# Reading a nanobody interface on TreP

The target was TreP, or possibly one domain of it: MKFIKTIENLLTKAEQKGQAILNGRMNLGWGIFSDLQEKYAIEIDGNKLVMRHWGTQTIEIDLGMKEIVSYYGESNSDRDSLNTLVYCLGIAPNFRYLPSKDLFIYEN

The starting binder was this nanobody: QVQLVESGGGLVQVGGSLRLSCVVSGSISSVNIMGWYRQAPGKRREMVADILFIGIPSYAGSVKGRFTISRDNAKKTSYLQMNNVKPEDTGVYYCRLRSSGDYWGQGTQVTVSS

In silico complex, binder last:
Amino acid sequence: MKFIKTIENLLTKAEQKGQAILNGRMNLGWGIFSDLQEKYAIEIDGNKLVMRHWGTQTIEIDLGMKEIVSYYGESNSDRDSLNTLVYCLGIAPNFRYLPSKDLFIYEN
Amino acid sequence: QVQLVESGGGLVQVGGSLRLSCVVSGSISSVNIMGWYRQAPGKRREMVADILFIGIPSYAGSVKGRFTISRDNAKKTSYLQMNNVKPEDTGVYYCRLRSSGDYWGQGTQVTVSS
């Protein structure tokens, strides 16, 4: 699984402390990078898990029901990080990203 | 090597109780799902219960309210407490560990006698 080390570290810390953040620098193009900022975040509050990518919420999960409440993605990285996350939580890794159709979906 | 060993299976009377244990040996990620599955003769293996590393359990509808899954992370062990057992609970019970890998135990027989 891509992202497995990143997701496991975030989940471990979020379980212990309620949230976990991995910082990074966004590639702005032409060899230019942003200042250090939140790249990935996971928050756990009871049965509710939320993940963010560059500050944007990409998923909410009900951990007890093992249900994806909502999702948002626009990249291969979103597909891969969300599939790794849901796999770790016992949910099928069925996110698909079809850029030619401008489509990011979860196939039930 | 990761290994899973079930114990606690056997013969139990209808309405009785039984406790299954699964001990994991070897090196595993702390981010994992421990679970119990069962297979009756002629049927597909089905999920009974699982429990996330954060202690949140899930149950098949047929066992909810009667079975309880728990885990002891220090002992790397999961438990399935089976109460008020029914004839349809008869089968081979397998423990499962999901992490970066997917591991299964050898199974333990549970037989519910009427």

Residues are numbered sequentially along each chain, not by an antibody scheme. The site on TreP combined a helical face bearing Ile4, Glu8, Leu11 and Glu15, a patch running from Tyr87 to Ile91, and a flank around Leu63 and Lys66.

In the nanobody's CDR1, Ser29 hydrogen-bonded to the target's Glu8, and Val31 sat against Glu8, Leu11 and Cys88. CDR2 laid Leu52 on the target's Leu63 and Leu89 and paired Asp50 with its Lys66. From CDR3, Arg98 reached the target's Tyr87.

Every structure and outcome here was predicted by computer, and none was measured. Each trial made replacements in the parent sequence, meaning the best design up to that point.

## Around Leu89 and Glu15 of the target

Trial 1, Ile33Val/Ile54Met/Gly101Gln, was superior by the score. In CDR1, Ile33 had rested on the target's Leu89, whereas the shorter valine only grazed Cys88, Leu89 and Gly90. Methionine at CDR2 position 54 lay against Glu15 as isoleucine had, and CDR3 position 101 brushed Tyr87 before and after. These contacts did not explain the gain or single out one replacement. All three passed into the new parent sequence.

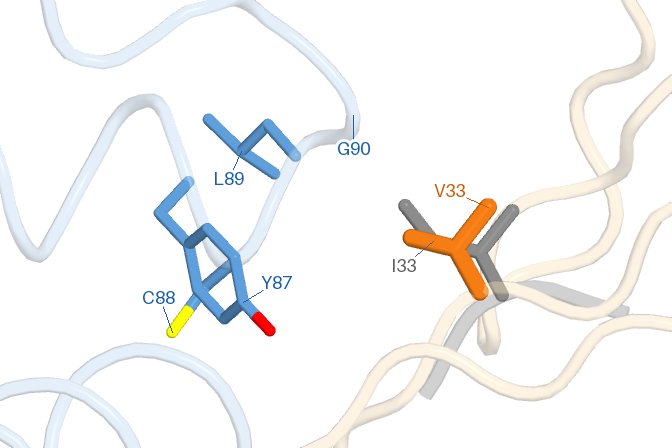
Ile33Val is shown beside the target's Tyr87, Cys88, Leu89 and Gly90, with the old side chain gray, the new one orange and target residues blue. Throughout, dashed lines are the polar contacts of just the one model drawn; a bond that most other predictions lack is treated as absent in the text.

Trial 2, Val31Arg/Val33Pro/Ser100Arg, scored as far inferior. The binder could no longer be placed reliably, leaving no new contacts to read. A long, charged arginine may have fitted poorly where Val31 met Leu11 and Cys88, or proline may have distorted CDR1. CDR3's Ser100 had only skimmed Ile4 and Glu8. The trial could not separate these changes.

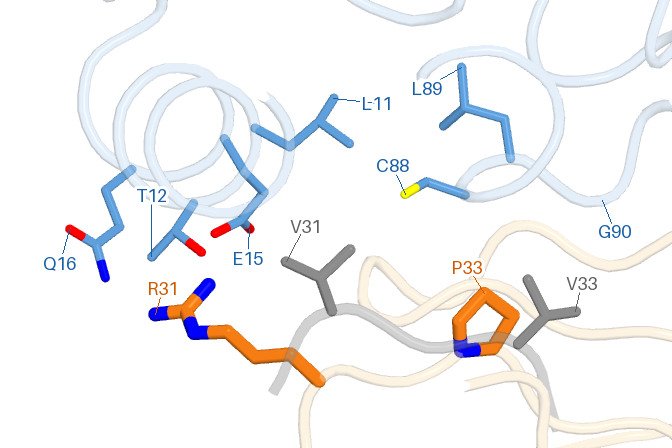
Val31Arg/Val33Pro is overlaid on the earlier pose, near the target's Leu11, Glu15, Cys88 and Leu89.

With Met54Tyr alone, trial 3 came out far inferior by the score. Methionine had lain along the target's Glu15, but the tyrosine variant had no dependable pose. Perhaps a broad, rigid ring could not follow the surface as a flexible chain did.

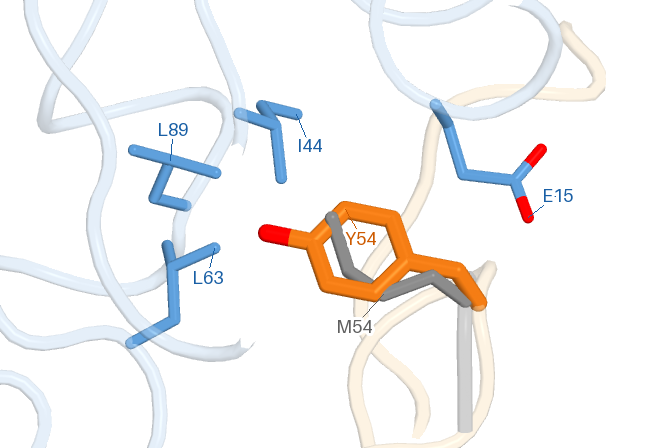
Met54Tyr appears with the target's Glu15, Ile44, Leu63 and Leu89.

Trial 4 restored the starting residue through Met54Ile, and the score judged it far inferior. The packing on Glu15 gave way to an uncertain placement. Isoleucine had made that contact in the starting design, so the preference for unbranched methionine may have depended on Val33 and Gln101 being present.

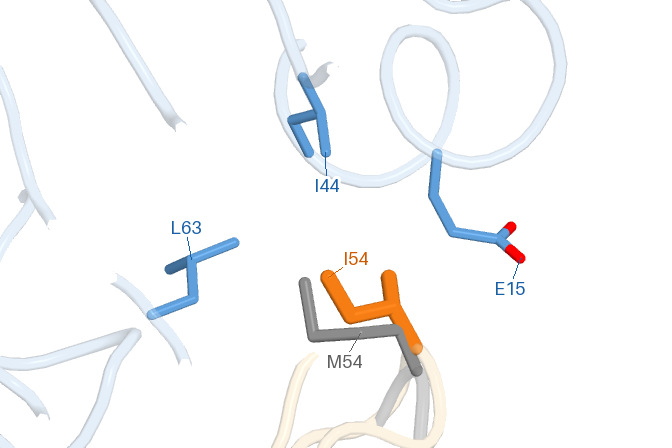
Met54Ile is drawn among the target's Glu15, Ile44 and Leu63.

## The surface around Glu8 of the target

Val31Glu, in trial 5, was far inferior by the score. Valine had nestled against the target's Glu8, Leu11 and Cys88, and with glutamate no convincing complex emerged. A negative charge beside another carboxylate, on a partly nonpolar surface, was a plausible cause.

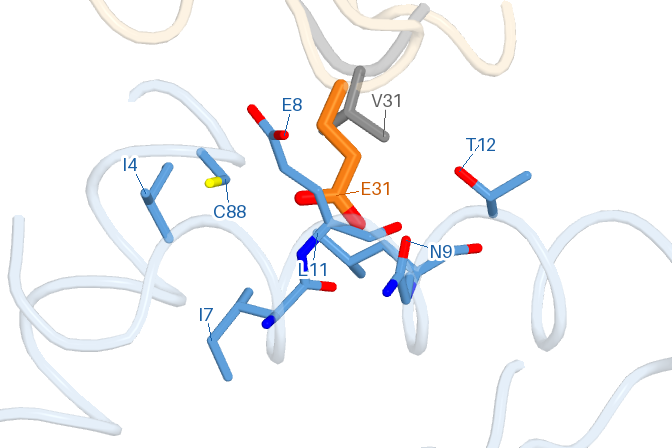
Val31Glu is superimposed on the earlier pose beside the target's Glu8, Leu11 and Cys88.

Trial 6 combined Ser29Ala/Arg98Gly/Ser99Met and proved far inferior by the score, with the docking unresolved. Alanine lacked the hydroxyl that Ser29 offered to the target's Glu8, and glycine removed the side chain covering Tyr87 and Gly90. Methionine added bulk where the backbone of CDR3's Ser99 had hydrogen-bonded to Tyr87. Any of these could have contributed.

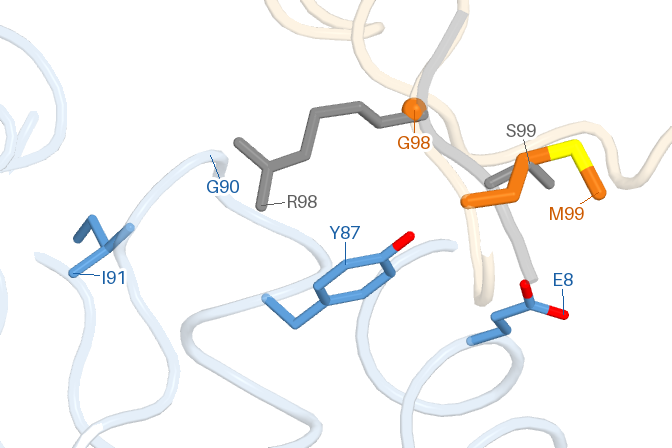
Arg98Gly/Ser99Met is laid over the earlier pose, with the target's Glu8, Tyr87, Gly90 and Ile91.

For Ser29Arg, trial 7, the score was inferior. Serine's hydrogen bond to the target's Glu8 became a salt bridge, and arginine also packed against Ile4 and Glu8. That looked attractive, and the contacts did not account for the decline. One possibility was that a small residue suited this part of CDR1 better.

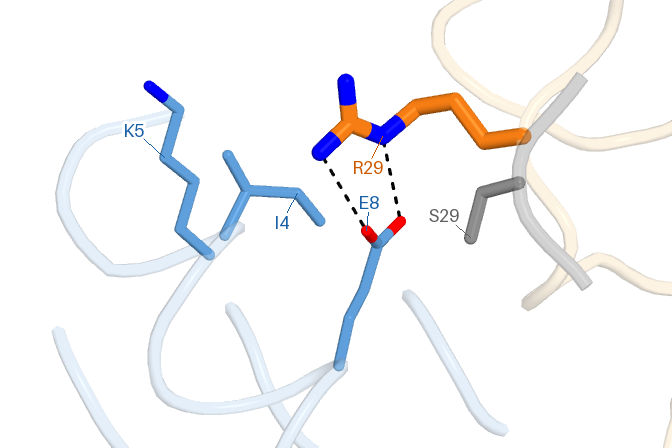
Ser29Arg is shown facing the target's Ile4, Lys5 and Glu8.

Next door, Ser30Leu made trial 8 inferior by the score. Serine had lightly touched the target's Thr12, while leucine found no consistent partner. The replacement probably added nonpolar surface without burying it.

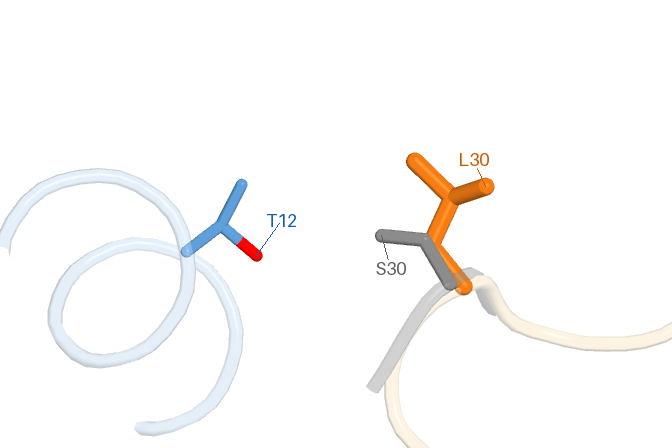
Ser30Leu is drawn with the target's Thr12.

Trial 9 took Ser100Arg by itself and was superior by the score. Where serine had scarcely reached the target, arginine packed on Ile4 and Glu8 and formed a salt bridge with Glu8. Its length and positive charge seemed to suit this acidic spot. Arg29 had found the same partners, but Arg100 did so with Ser29's hydrogen bond left intact. It joined the parent sequence, and its success suggested that the trouble in trial 2 had come from CDR1.

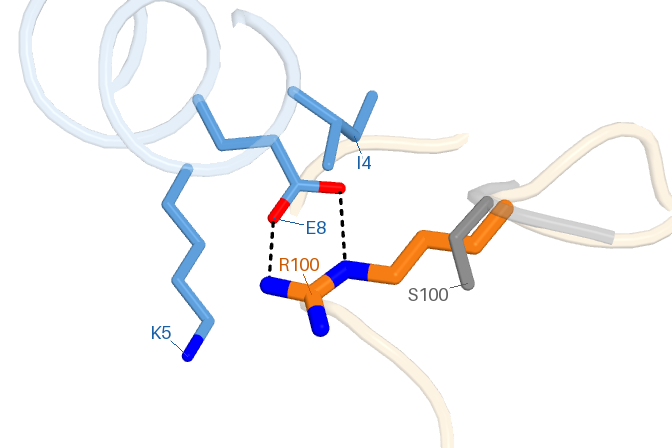
Ser100Arg appears beside the target's Ile4, Lys5 and Glu8.

## The Leu63 flank and the Tyr87 patch

In trial 10, Leu52Tyr was far inferior by the score. Tyrosine kept leucine's packing on the target's Leu63 and Leu89 and added a hydrogen bond to the Leu63 backbone. Elsewhere, the binder's Met54 reached Ile44, and Arg100 made a backbone hydrogen bond to Tyr87. However, packing was lost between Val31 and the target's Leu11, Ser58 and Lys66, and Arg100 and Glu8. The larger ring apparently shifted the whole interface, at a cost the new bonds did not repay.

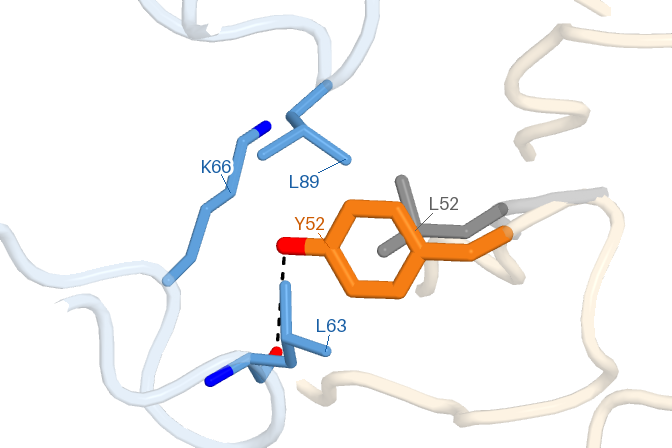
Leu52Tyr is shown with the target's Leu63, Lys66 and Leu89.

The score rated trial 11, Val31Asn/Met54Tyr/Arg98Trp, far inferior, and its pose was unreliable. Asparagine put a polar group where valine had met the target's Leu11 and Cys88. Tryptophan displaced an arginine that lay on Tyr87 and Gly90 and hydrogen-bonded to the Ile91 backbone. Tyr54 had already fared badly alone near Glu15, so little could be concluded about the other two.

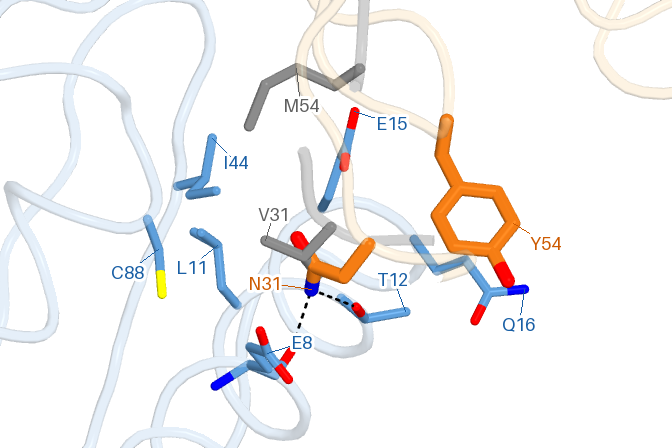
Val31Asn/Met54Tyr is drawn with the target's Glu8, Leu11, Glu15, Ile44 and Cys88.

Ser99Arg left trial 12 far inferior by the score, without a credible binding arrangement. Serine had bonded to the target's Tyr87 through its backbone, which arginine could in principle also do. The larger side chain may therefore have crowded the site or reshaped CDR3.

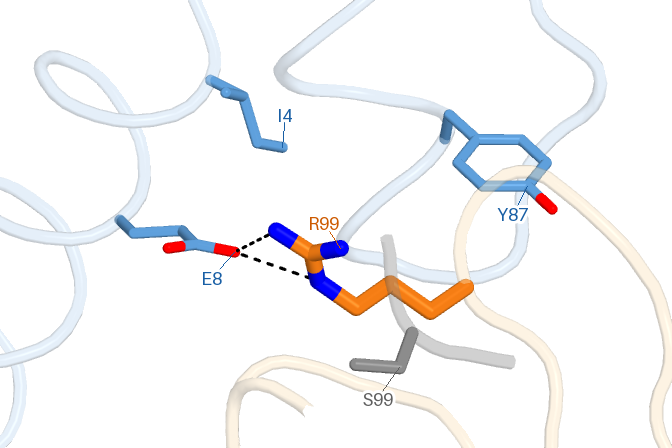
Ser99Arg appears near the target's Ile4, Glu8 and Tyr87.

Trial 13, Val33Gln/Ile56Asn/Ser99Leu, was also far inferior by the score, and the binder's position was uncertain. Polar amides replaced Val33, at the rim of the target's Leu89, and CDR2's Ile56, which had rested on Leu63. Leucine again enlarged position 99 beside Tyr87. Lost nonpolar contact and crowding were both plausible, but neither was isolated.

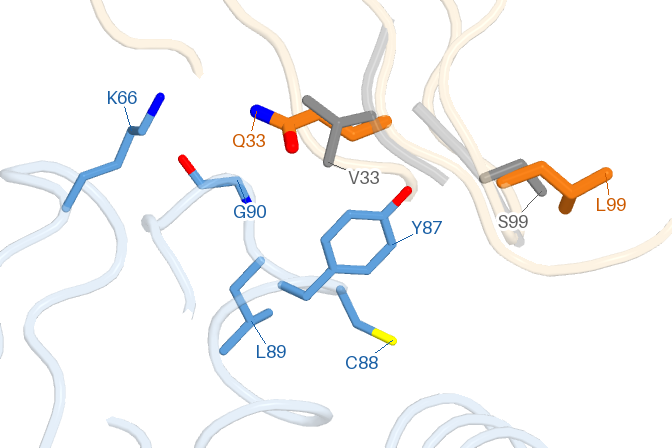
Val33Gln/Ser99Leu is overlaid on the earlier pose alongside the target's Lys66, Tyr87, Cys88, Leu89 and Gly90.

With Leu52Ile, trial 14 was about level by the score. Isoleucine held on to the target's Leu89 but left Leu63, while the binder's Met54 picked up Leu63 and Ile44. Its Ser58 lost both the hydrogen bond to the Gly64 backbone and the packing on Lys66. Gains and losses seemed to cancel, and the parent sequence kept leucine.

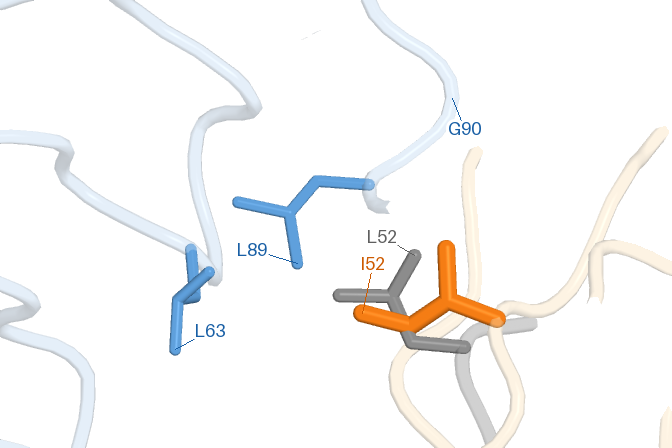
Leu52Ile is shown against the target's Leu63, Leu89 and Gly90.

Trial 15 brought Ser29Tyr/Leu52Phe/Ser99Thr, which the score found far inferior. No trustworthy pose remained. Rings had replaced the serine bonded to the target's Glu8 and the leucine on Leu63 and Leu89, and threonine had added a branch near Tyr87. This echoed earlier enlargements at those positions without identifying a cause.

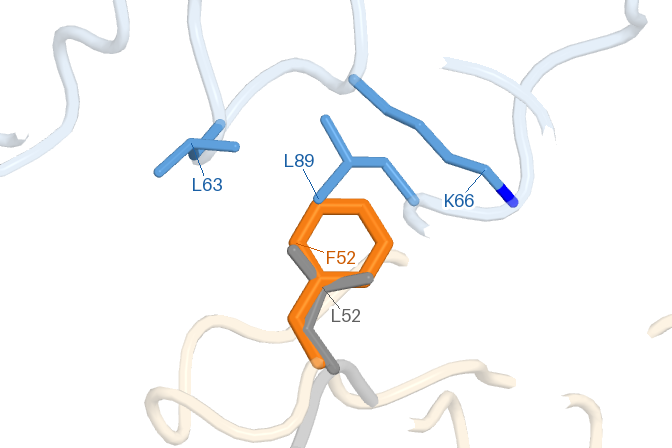
Leu52Phe is drawn with the target's Leu63, Lys66 and Leu89.

## The target's Ile4 to Glu15 helix

Val31Ile/Met54Ile/Arg100Pro, trial 16, was far inferior by the score and could not be docked with confidence. Proline could not reproduce arginine's salt bridge with the target's Glu8, and Ile54, by Glu15, had already done poorly in trial 4. Whether the space at Leu11 and Cys88 could accept the slightly larger Ile31 stayed unknown.

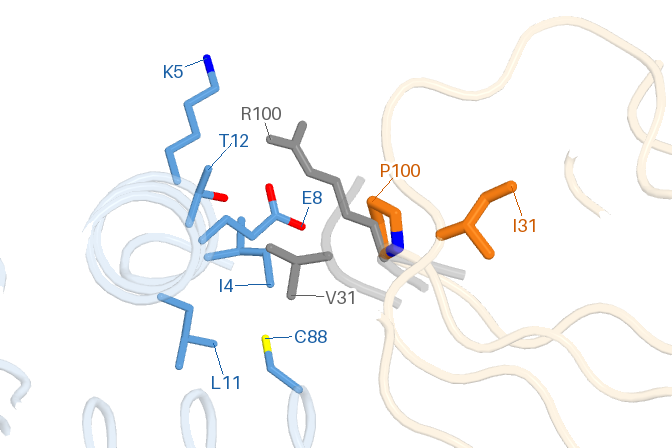
Val31Ile/Arg100Pro is superimposed on the earlier pose near the target's Ile4, Glu8, Leu11 and Cys88.

## What TreP asks of a binder

The best design came from trial 9 and carried Ile33Val/Ile54Met/Ser100Arg/Gly101Gln. It was far superior to the start by the score, with a confidently predicted interface.

Its sequence was: QVQLVESGGGLVQVGGSLRLSCVVSGSISSVNVMGWYRQAPGKRREMVADILFMGIPSYAGSVKGRFTISRDNAKKTSYLQMNNVKPEDTGVYYCRLRSRQDYWGQGTQVTVSS

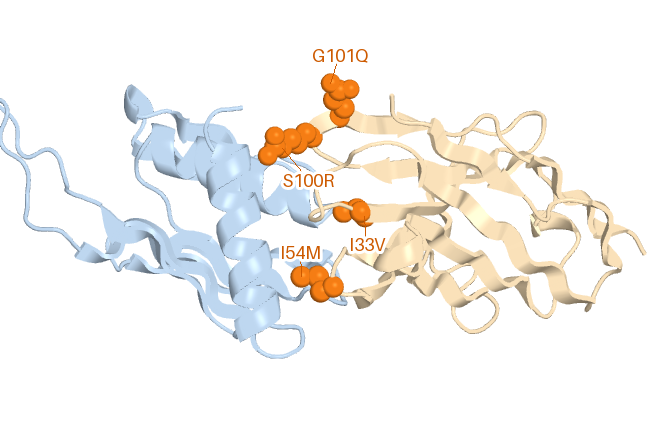
The final complex shows the target in pale blue and the binder in pale orange, with side chains that differ from the start as orange spheres.

Along the target's helix, the predictions favored a small hydrogen-bonding Ser29 and a long, positive Arg100 at Glu8, with compact, nonpolar Val31 against Leu11 and Cys88. In CDR2, they favored flexible Met54 by Glu15 and an aliphatic leucine or isoleucine at position 52, over Leu89. Near the target's Tyr87, they preferred the small Ser99.

The modelled interface also rested on the binder's Asp50 at Lys66, Phe53 at Leu11 and Glu15, Ile56 at Leu63, Ser58 at Gly64 and Lys66, and Arg98 at Tyr87, Gly90 and Ile91, although none was varied alone.

The predictions argued against an acid at binder position 31, tyrosine at 52 or 54, a return to isoleucine at 54, leucine at 30, and arginine at 29 or 99. A new salt bridge or hydrogen bond was favored only where the existing contacts survived it.